Designing an antibody against a DUF1801 domain-containing protein

The only tryptophan in this target sits on a strand in the middle of the binding site, with acidic, basic and greasy neighbours close by. A binder here has to satisfy all three. The target is a DUF1801 domain-containing protein from a Verrucomicrobiota bacterium, and the binder is an antibody Fv, a heavy and a light variable domain.

Every structure and every effect on binding described here comes from a structure prediction model scoring the interface, not from an experiment. Each variant changes two residues at once and is compared with the working design, the best so far. Residues are numbered sequentially along each chain.

Target sequence: MNRDFESIFASLREILRRHSKNLTVTEDTPTRYTLNGGKHPTHKTPVDIAWIHIGKNYVSFHHMGVYGCERLRESLSPALKARMQGESCFNFKKPDEALFKELDQMTVHGFAAFRKAGHL
Starting antibody, heavy then light: VH: EVQLVESGGGLVQPGGSLRLSCAASGFTFSYSPTHWVRQAPGKGLEWVAYISHRSGYTYYADSVKGRFTISADTSKNTAYLQMNSLRAEDTAVYYCARNIIDDSGRYNALAYWGQGTLVTVSS VL: DIQMTQSPSSLSASVGDRVTITCRASQSFFVIVAWYQQKPGKAPKLLIYSNSTLYSGVPSRFSGSRSGTDFTLTISSLQPEDFATYYCQQTMIRYSLTFGQGTKVEIK

The two are predicted to dock like this:
């Protein structure tokens, strides 16, 4: 395992863990961390809303509240946008404290968007 | 060089059963899900079912719930679709398909497809 | 399940035309789209995944985009090999993976 990947994963996991009140942790392994508790518009069981995965080439951070909120995505710094794949996934090969701090704030706002839309 | 080969299609009477197989080759076992997708003659694609090999979760389209069961034998690198209580509207070419594998891990884009096996449900 | 309404159901176009196909989803938070091409008698082929990511080996004239609940496949300059039926699909894991109804692209 890449030592940087382990460090990145730990930092990202702490971001999600800090904001996990009233959510369910459905994966919590050395390489995966998943928050569940979303209210899907047609699916009756709670859904995954944010997760982290150590992959082959990078560590991925995913947030579905960010996916649903274009204004939040557009507000991100150019540096954080450069890590973005699609509209909800952020990929990291190296630790970056400044980007992780921004990601933490984005996470708060993404969950707020999810709540405002009735999906939490 | 991934290959998926479906088998088990054929002619069956309404109310009958068939078991389809999807053998993967040129491919080491991965956690990517296996799907069945069908296409009635002259019609569009209809997703039928998938199985997550990582979690064992299965999901079915409403049109087949209670009649079809998806399963897998990872030691044989093979997935199955058990089809019971077959109806004329189940007549279709049945494809197996597997997800693209990327580091994001959550999307069911179907990168690998078999050639299909025809199931005809007719008296 | 999330409804995927694909339009148009068919279109006629000439080689060199710009072609646009749209899928509309019933909501925005849980829909991530893939696009497929299918020729008669053949299995579908993946073109685009995660709304806009080009699958390996797919020509760059194909592109995908999203605006809210509208998902678009664009062929910038239609080629003879592009006459086929195209499908969108909702691809978020652990849910019903609904296809659009299909769009047949025919030569003029």
């Amino acid at each position: 395992m890449n030592r940087d990947f382990e460090s990145i994963f730990a930092s990202l996991r702490e971001i999600l863990r800090r904001h996990s009140k009233n959510l369910t942790v459905t994966e919590d392994t050395p390489t995966r961390y998943t928050l569940n508790g979303g209210k899907h518009p047609t699916h009756k069981t709670p859904v995954d809303i944010a997760w982290i995965h150590i992959g082959k080439n990078y560590v991925s951070f995913h947030h579905m509240g960010v996916y649903g909120c274009e204004r939040l995505r557009e507000s991100l710094s150019p540096a954080l946008k450069a890590r973005m794949q699609g509209e909800s996934c952020f990929n990291f090969k190296k630790p970056d404290e400044a980007l992780f701090k921004e990601l933490d704030q984005m996470t708060v706002h993404g969950f707020a968007a999810f709540r405002k839309a009735g999906h939490l | 060089e991934v290959q998926l080969v479906e088998s088990g299609g054929g002619l069956v009477q309404p109310g009958g059963s068939l078991r389809l197989s999807c053998a993967a080759s040129g491919f080491t076992f991965s956690y990517s899900p296996t799907h069945w997708v069908r296409q009635a003659p002259g019609k569009g694609l209809e997703w039928v079912a998938y199985i997550s090999h990582r979690s064992g979760y299965t999901y079915y389209a409403d049109s087949v719930k209670g009649r079809f069961t998806i399963s897998a034998d990872t030691s044989k690198n093979t997935a199955y679709l058990q089809m019971n209580s077959l109806r004329a509207e189940d007549t279709a070419v049945y494809y197996c398909a597997r997800n693209i594998i990327d580091d994001s891990g959550r999307y069911n884009a179907l990168a690998y497809w078999g050639q299909g096996t025809l199931v005809t449900v007719s008296s | 399940d999330i409804q995927m309404t694909q339009s148009p159901s068919s279109l006629s176009a000439s080689v060199g035309d710009r072609v646009t196909i749209t899928c509309r989803a019933s909501q925005s938070f849980f829909v991530i789209v893939a696009w497929y091409q299918q020729k008669p008698g053949k299995a579908p082929k993946l073109l685009i995944y995660s709304n806009s990511t080009l699958y390996s080996g797919v020509p760059s004239r194909f592109s995908g985009s999203r605006s809210g609940t509208d998902f678009t496949l664009t062929i910038s300059s239609l080629q003879p090999e592009d006459f086929a039926t195209y499908y969108c699909q909702q691809t978020m894991i652990r849910y019903s993976l609904t296809f659009g109804q299909g769009t047949k692209v025919e030569i003029k």

In the starting model, heavy Arg106 forms salt bridges with target Glu27 and Asp48 and packs on target Trp51. Light Phe30 fills a mostly greasy patch around target Val47 and Phe114, while light Arg66 pairs with target Glu87.

The first variant combines light F29L and light N51R. Phe29, in CDR-L1, packs on target Gly65, Gly68, Phe114, Ala117 and His119; Asn51, in CDR-L2, hydrogen-bonds to target Tyr67 and Glu87. By the model's reckoning, the F29L and N51R variant is a weaker binder than the working design, which stays as it was. The model can't place either new side chain with confidence. One possible reason is that arginine is much bulkier than the asparagine it replaces.

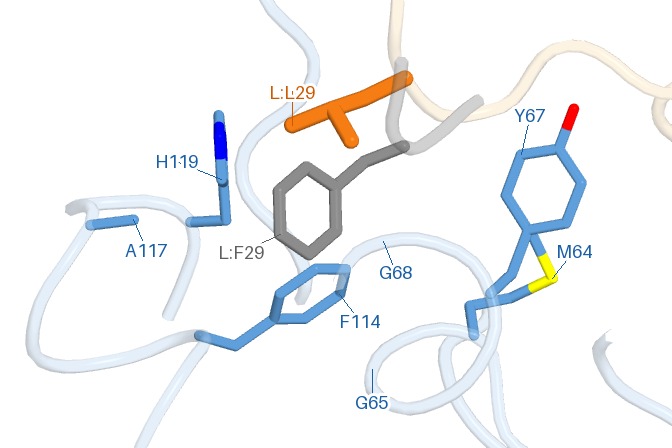
Light F29L near target Gly65, Gly68, Phe114 and His119, with the old side chain in gray, the new one in orange and the target's residues in blue. Here and below, any dashes link polar atoms that lie close in one sampled model; the text goes by what most predictions agree on, which may be fewer bonds.

Next come light Q27F and light Y95S. Gln27, in CDR-L1, packs on target Pro41, and Tyr95, in CDR-L3, packs on target His40, His43 and Val47. With Q27F and Y95S, this binder is predicted to grip the target about the same, and the working design is kept. Phe27 still packs on Pro41. Ser95 touches only His40 but hydrogen-bonds to it, which may make up for the packing lost with the tyrosine ring.

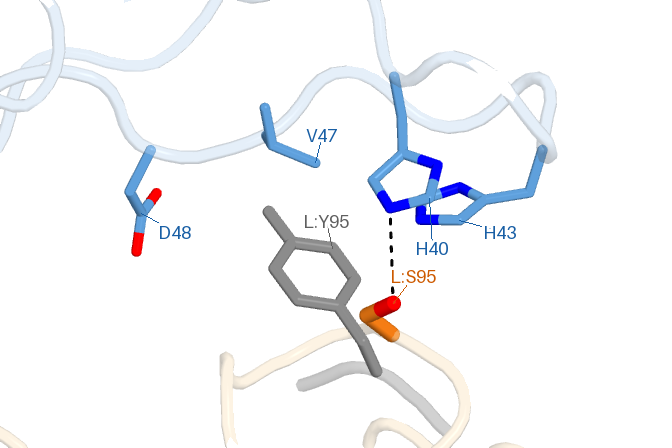
Light Y95S, drawn with target His40, His43, Val47 and Asp48.

The next pair is heavy Y107F and light S52N. Tyr107, in CDR-H3, only grazes target Ser88, and Ser52, in CDR-L2, has no steady contact. The model suggests that Y107F and S52N leave affinity for the target higher than before, so both carry forward. Phe107 now packs on target Trp51, and Asn52 lies at the edge of contact with Gly86. Elsewhere, light Ile32 reaches target Met64 and light Thr53 hydrogen-bonds to target Gln85. Losing the polar hydroxyl probably suits residue 107 to a tryptophan neighbour, though the pair shares the credit.

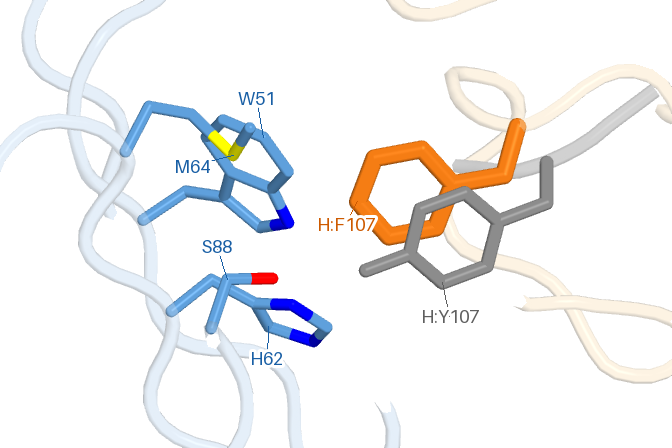
Heavy Y107F, drawn with target Trp51, His62, Met64 and Ser88.

Light F30R and light T53I follow. Phe30, in CDR-L1, packs on target His40, Pro41, Val47, Phe114 and His119, while Thr53, in CDR-L2, has its hydrogen bond to Gln85. If F30R and T53I are tested together, they should come out far behind the working design, which remains unchanged. Neither new residue gets a trustworthy position. A likely reason is that arginine brings a charge into a largely hydrophobic patch.

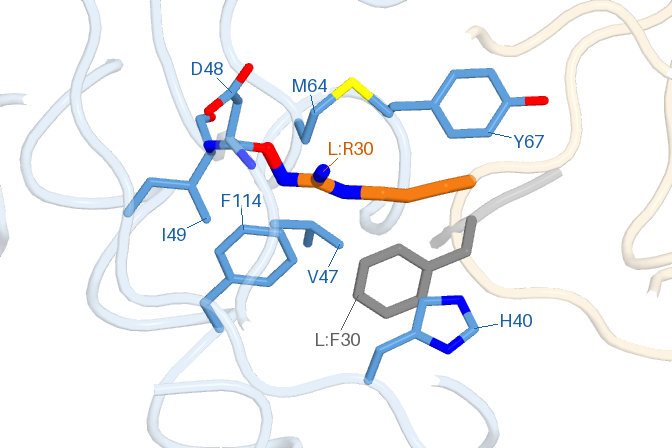
Light F30R, drawn with target residues including His40, Val47, Met64 and Phe114.

Another variant joins heavy S104R to light S50N. Ser104, in CDR-H3, hydrogen-bonds to target Trp51; Ser50, in CDR-L2, lightly brushes Gly86. By the model's reckoning, the S104R and S50N variant is a much weaker binder than the working design, and neither substitution is kept. Again the new contacts can't be read reliably. Arginine is far larger than serine, and there may be no room for it beside the tryptophan.

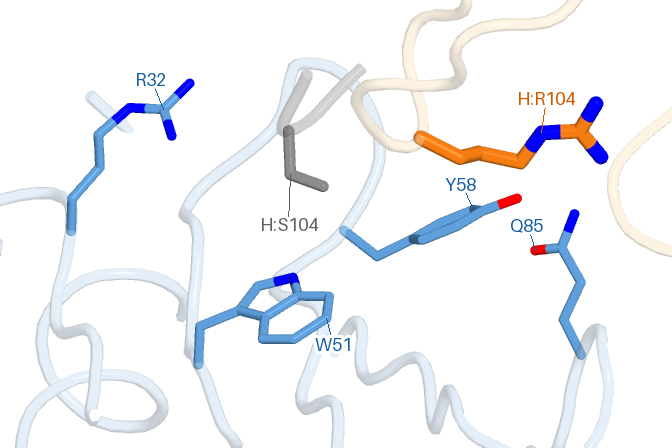
Heavy S104R laid onto the earlier design's pose, drawn with target Arg32, Trp51, Tyr58 and Gln85.

The next two substitutions, heavy R106K and heavy A109Y, are both in CDR-H3. Arg106 has salt bridges to target Glu27 and Asp48, a hydrogen bond to Thr34 and packing on Trp51, despite lying near the like-charged Arg32. Ala109 touches nothing steadily. With R106K and A109Y, this binder is predicted to grip the target better, and the pair joins the working design. Lys106 keeps every one of those contacts, and Tyr109 makes none. Light Met92 shifts from target Met64 to His40, and light Ile93 now packs on Asp48. These changes don't clearly explain the gain; they show only that lysine's positive charge can serve here as arginine's did.

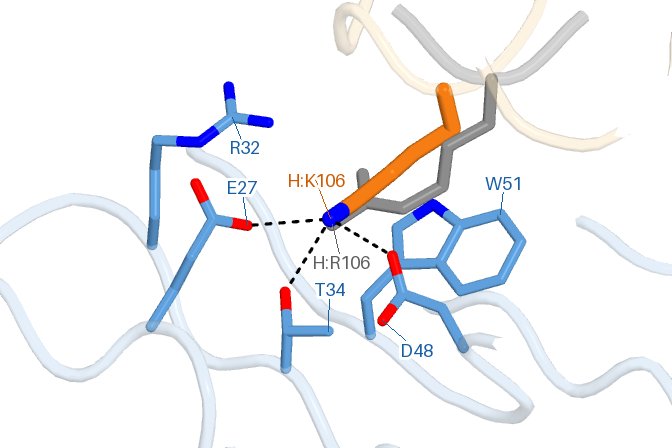
Heavy R106K, drawn with target Glu27, Arg32, Thr34, Asp48 and Trp51.

Heavy I101E and light F29I come next. Ile101, in CDR-H3, has no steady contact, while Phe29 packs on target Gly68, Phe114, Ala117 and His119. The model suggests that I101E and F29I leave affinity for the target higher than before, and both are carried forward. Glu101 still touches nothing steadily, and Ile29 packs only on Phe114 and His119. With fewer contacts than before, the interface doesn't account for the improvement.

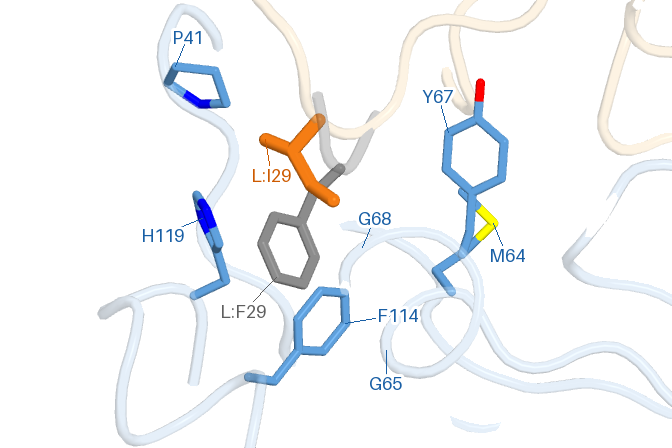
Light F29I, drawn with target residues including Gly68, Phe114 and His119.

Heavy Y31D and light M92D make up the next variant. Tyr31, in CDR-H1, is clear of the target, and Met92, in CDR-L3, only skims His40. If Y31D and M92D are tested together, they should come out ahead of the working design, and they replace it. Asp92 both hydrogen-bonds to His40 and packs on it. Asp31 makes no steady contact, and heavy Lys106 gives up its hydrogen bond to Thr34. Polar aspartate probably suits the histidine better than methionine does, though the variant doesn't isolate that effect.

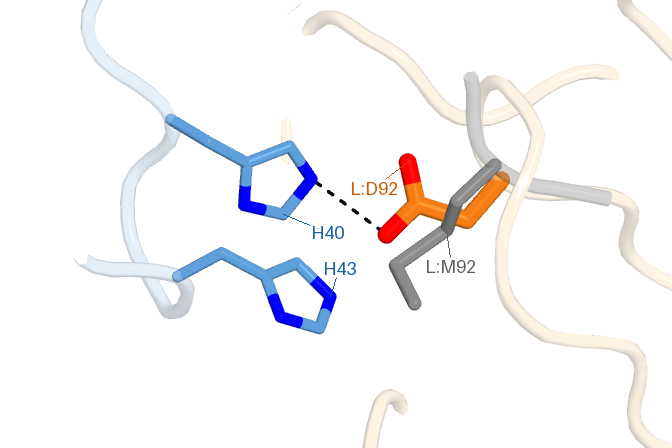
Light M92D, drawn with target His40 and His43.

Heavy D103S is then paired with light R94G. Asp103, in CDR-H3, makes marginal contact with target Arg32 and His53; Arg94, in CDR-L3, has a salt bridge to Asp48. By the model's reckoning, the D103S and R94G variant is as good a binder as the working design, which is retained. Ser103 has the same marginal contacts, and Gly94 just reaches His40 and His43. Light Tyr49 loses its hydrogen bond to Gln85, and Lys106 is no longer close to Arg32. The lost salt bridge may matter little because Lys106 still pairs with Asp48.

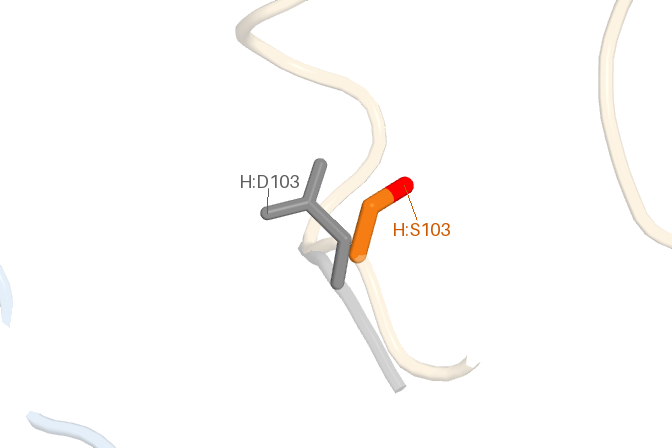
Heavy D103S, with no target residue close enough to be drawn.

Two neighbours in CDR-L3 change next: light D92I and light I93M. Asp92 hydrogen-bonds to and packs on target His40, and Ile93 packs on target Val47, Asp48 and Trp51. With D92I and I93M, this binder is predicted to grip the target worse, so the working design stands. Ile92 still packs on His40 but without the hydrogen bond. Met93 trades Asp48 for Met64, Lys106 regains Thr34, and Tyr49 loses Gln85. The missing polar contact with His40 is a plausible cause.

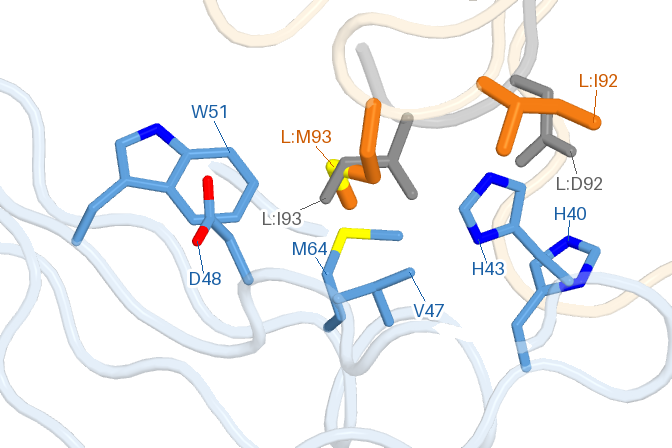
Light I93M and light D92I, drawn with target residues including His40, Val47, Asp48 and Trp51.

Heavy S32T, in CDR-H1, and light L97V, in CDR-L3, replace residues with no steady target contact. The model suggests that S32T and L97V leave affinity for the target where it was, and neither is adopted. The new residues don't touch the target either, though Lys106 moves away from Arg32. Small changes in size away from the interface would be expected to do little.

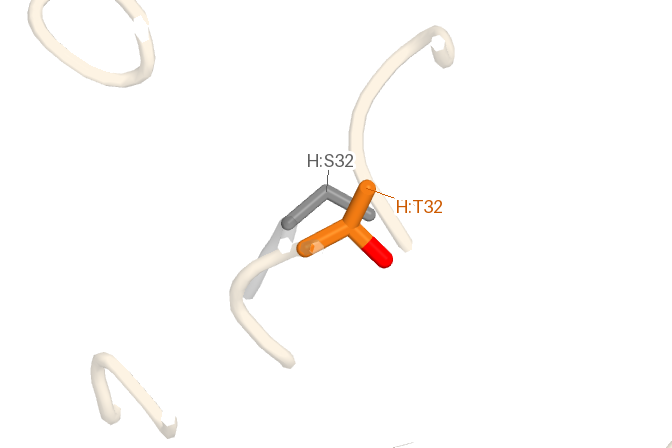
Heavy S32T, with no target residue close enough to be drawn.

Heavy D103S returns, this time with light L97V. Asp103 has its faint contacts with Arg32 and His53, and Leu97 has none. If D103S and L97V are tested together, they should come out level with the working design, which isn't changed. Ser103 keeps the faint contacts and Val97 stays clear. With so little contact at either position, there was probably little to lose.

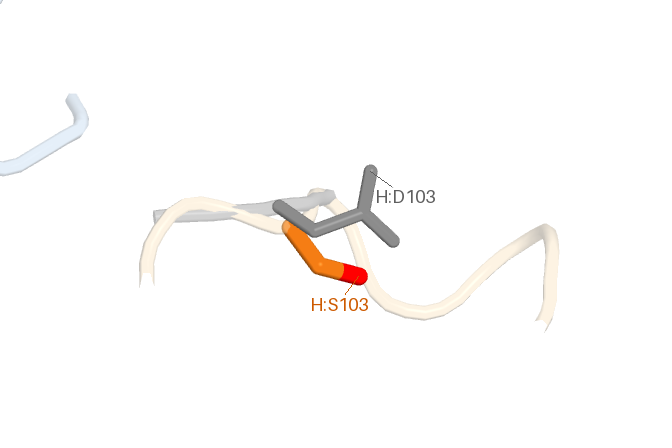
Heavy D103S, here paired with light L97V, with no target residue close enough to be drawn.

Light S28Y and light F30W both alter CDR-L1. Ser28 has no steady contact, and Phe30 packs on target His40, Pro41, Val47, Met64 and Phe114. By the model's reckoning, the S28Y and F30W variant is about as good a binder as the working design, which is kept. Trp30 holds all of those contacts and adds Gly38 and Ile49. Tyr28 grazes Tyr67, and light Ile29 gains Gly68. Tryptophan is also large and aromatic, which probably explains why it can stand in for phenylalanine.

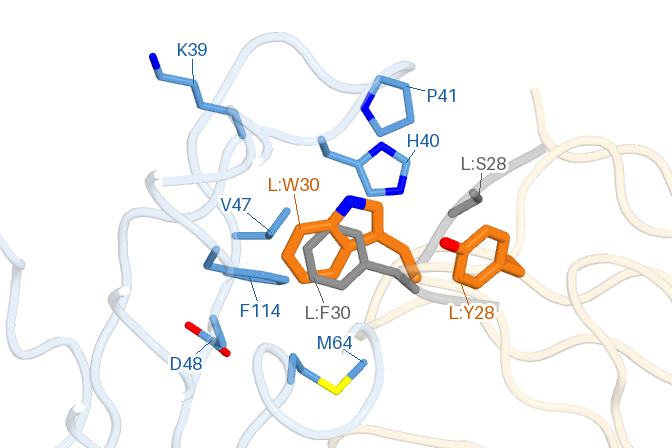
Light F30W and light S28Y, drawn with target residues including His40, Pro41, Val47, Met64 and Phe114.

Next are heavy D103K and light N52Q. Asp103 is still at the fringe of Arg32 and His53, and Asn52 at the fringe of Gly86. With D103K and N52Q, this binder is predicted to grip the target worse, and the working design holds. Lys103 packs on His53, and its backbone hydrogen-bonds to Arg32 and His53. Gln52 slightly touches Gly86 and Glu87, while light Thr53 loses its packing on Gln85. The extra contacts may be outweighed by placing a positive charge near Arg32.

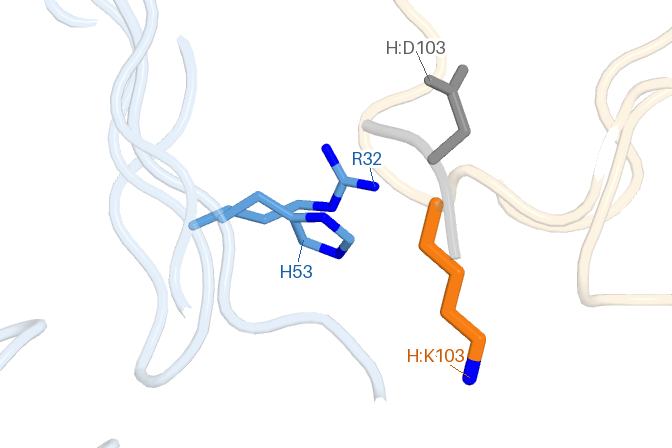
Heavy D103K, drawn with target Arg32 and His53.

Heavy R54G and light F30E are paired next. Arg54, in CDR-H2, has a salt bridge to target Glu27 and packs on Arg32 despite the like charge; Phe30 has its broad hydrophobic packing. The model suggests that R54G and F30E leave affinity for the target far lower than before, and both are dropped. Gly54 has no steady contact, Glu30 packs only on Met64, and Ile29 loses Phe114. Glycine can't replace arginine's charge, and glutamate puts a charge in a greasy patch; the two costs can't be separated.

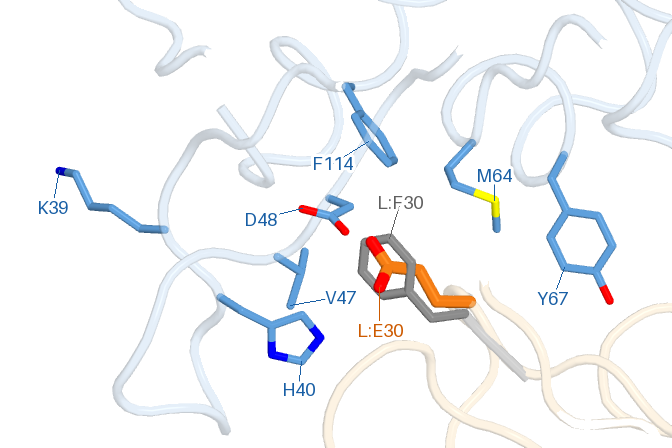
Light F30E, drawn with target residues including His40, Val47, Met64 and Phe114.

Heavy D103E is combined with light T53Y. Asp103 has only its slight contacts with Arg32 and His53, and Thr53 packs on Gln85. If D103E and T53Y are tested together, they should come out behind the working design, which is left as it was. Glu103 and Tyr53 keep their predecessors' contacts. Heavy Glu101 gains a salt bridge to target Lys56, while Tyr49 loses its hydrogen bond to Gln85. These mixed changes don't settle why the prediction falls.

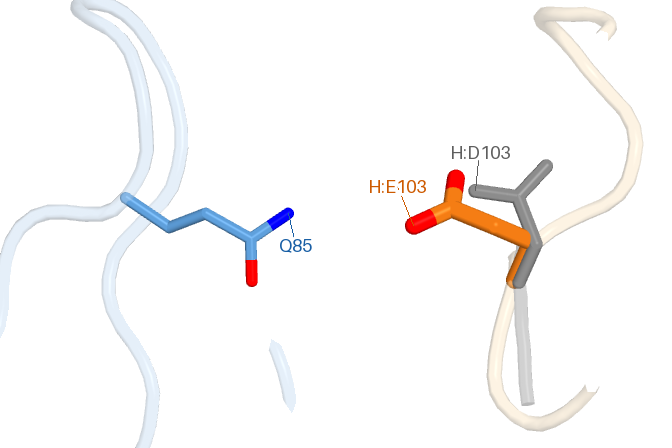
Heavy D103E, drawn with target Gln85.

The best design overall is therefore the one carrying heavy Y31D, I101E, R106K, Y107F and A109Y with light F29I, S52N and M92D. It is predicted to bind far better than the starting antibody, and the model is confident of its interface.

Final antibody, heavy then light: VH: EVQLVESGGGLVQPGGSLRLSCAASGFTFSDSPTHWVRQAPGKGLEWVAYISHRSGYTYYADSVKGRFTISADTSKNTAYLQMNSLRAEDTAVYYCARNIEDDSGKFNYLAYWGQGTLVTVSS VL: DIQMTQSPSSLSASVGDRVTITCRASQSIFVIVAWYQQKPGKAPKLLIYSNNTLYSGVPSRFSGSRSGTDFTLTISSLQPEDFATYYCQQTDIRYSLTFGQGTKVEIK

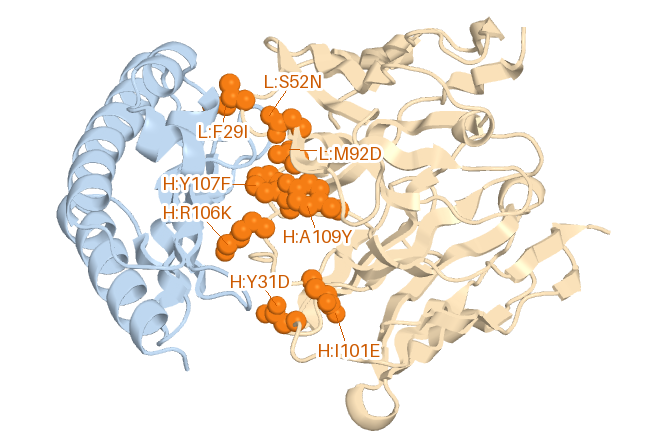
The whole final complex, with the target in pale blue, the binder in pale orange and the side chains that differ from the start as orange spheres.

What the predictions favor is a binder that matches each part of this mixed surface. Light position 30 needs a large aromatic side chain: phenylalanine and tryptophan both serve, while the pairs that put arginine or glutamate there fall far behind. Heavy position 106 needs a positive charge for Glu27 and Asp48, and lysine works at least as well as arginine in the pair tried. Heavy Arg54 also reaches Glu27, and losing it may be costly.

Beside Trp51, phenylalanine at heavy 107 and a small serine at heavy 104 look suitable; a bulky arginine at 104 is best avoided. Facing His40, aspartate at light 92 is favored over methionine or isoleucine. At light 29, isoleucine is a sound choice, while the one variant with leucine also carried N51R, so leucine remains in doubt. Heavy 103 accepts aspartate or serine, but lysine and glutamate both appear in weaker pairs. Because every variant changed two residues, these remain leads to test one substitution at a time.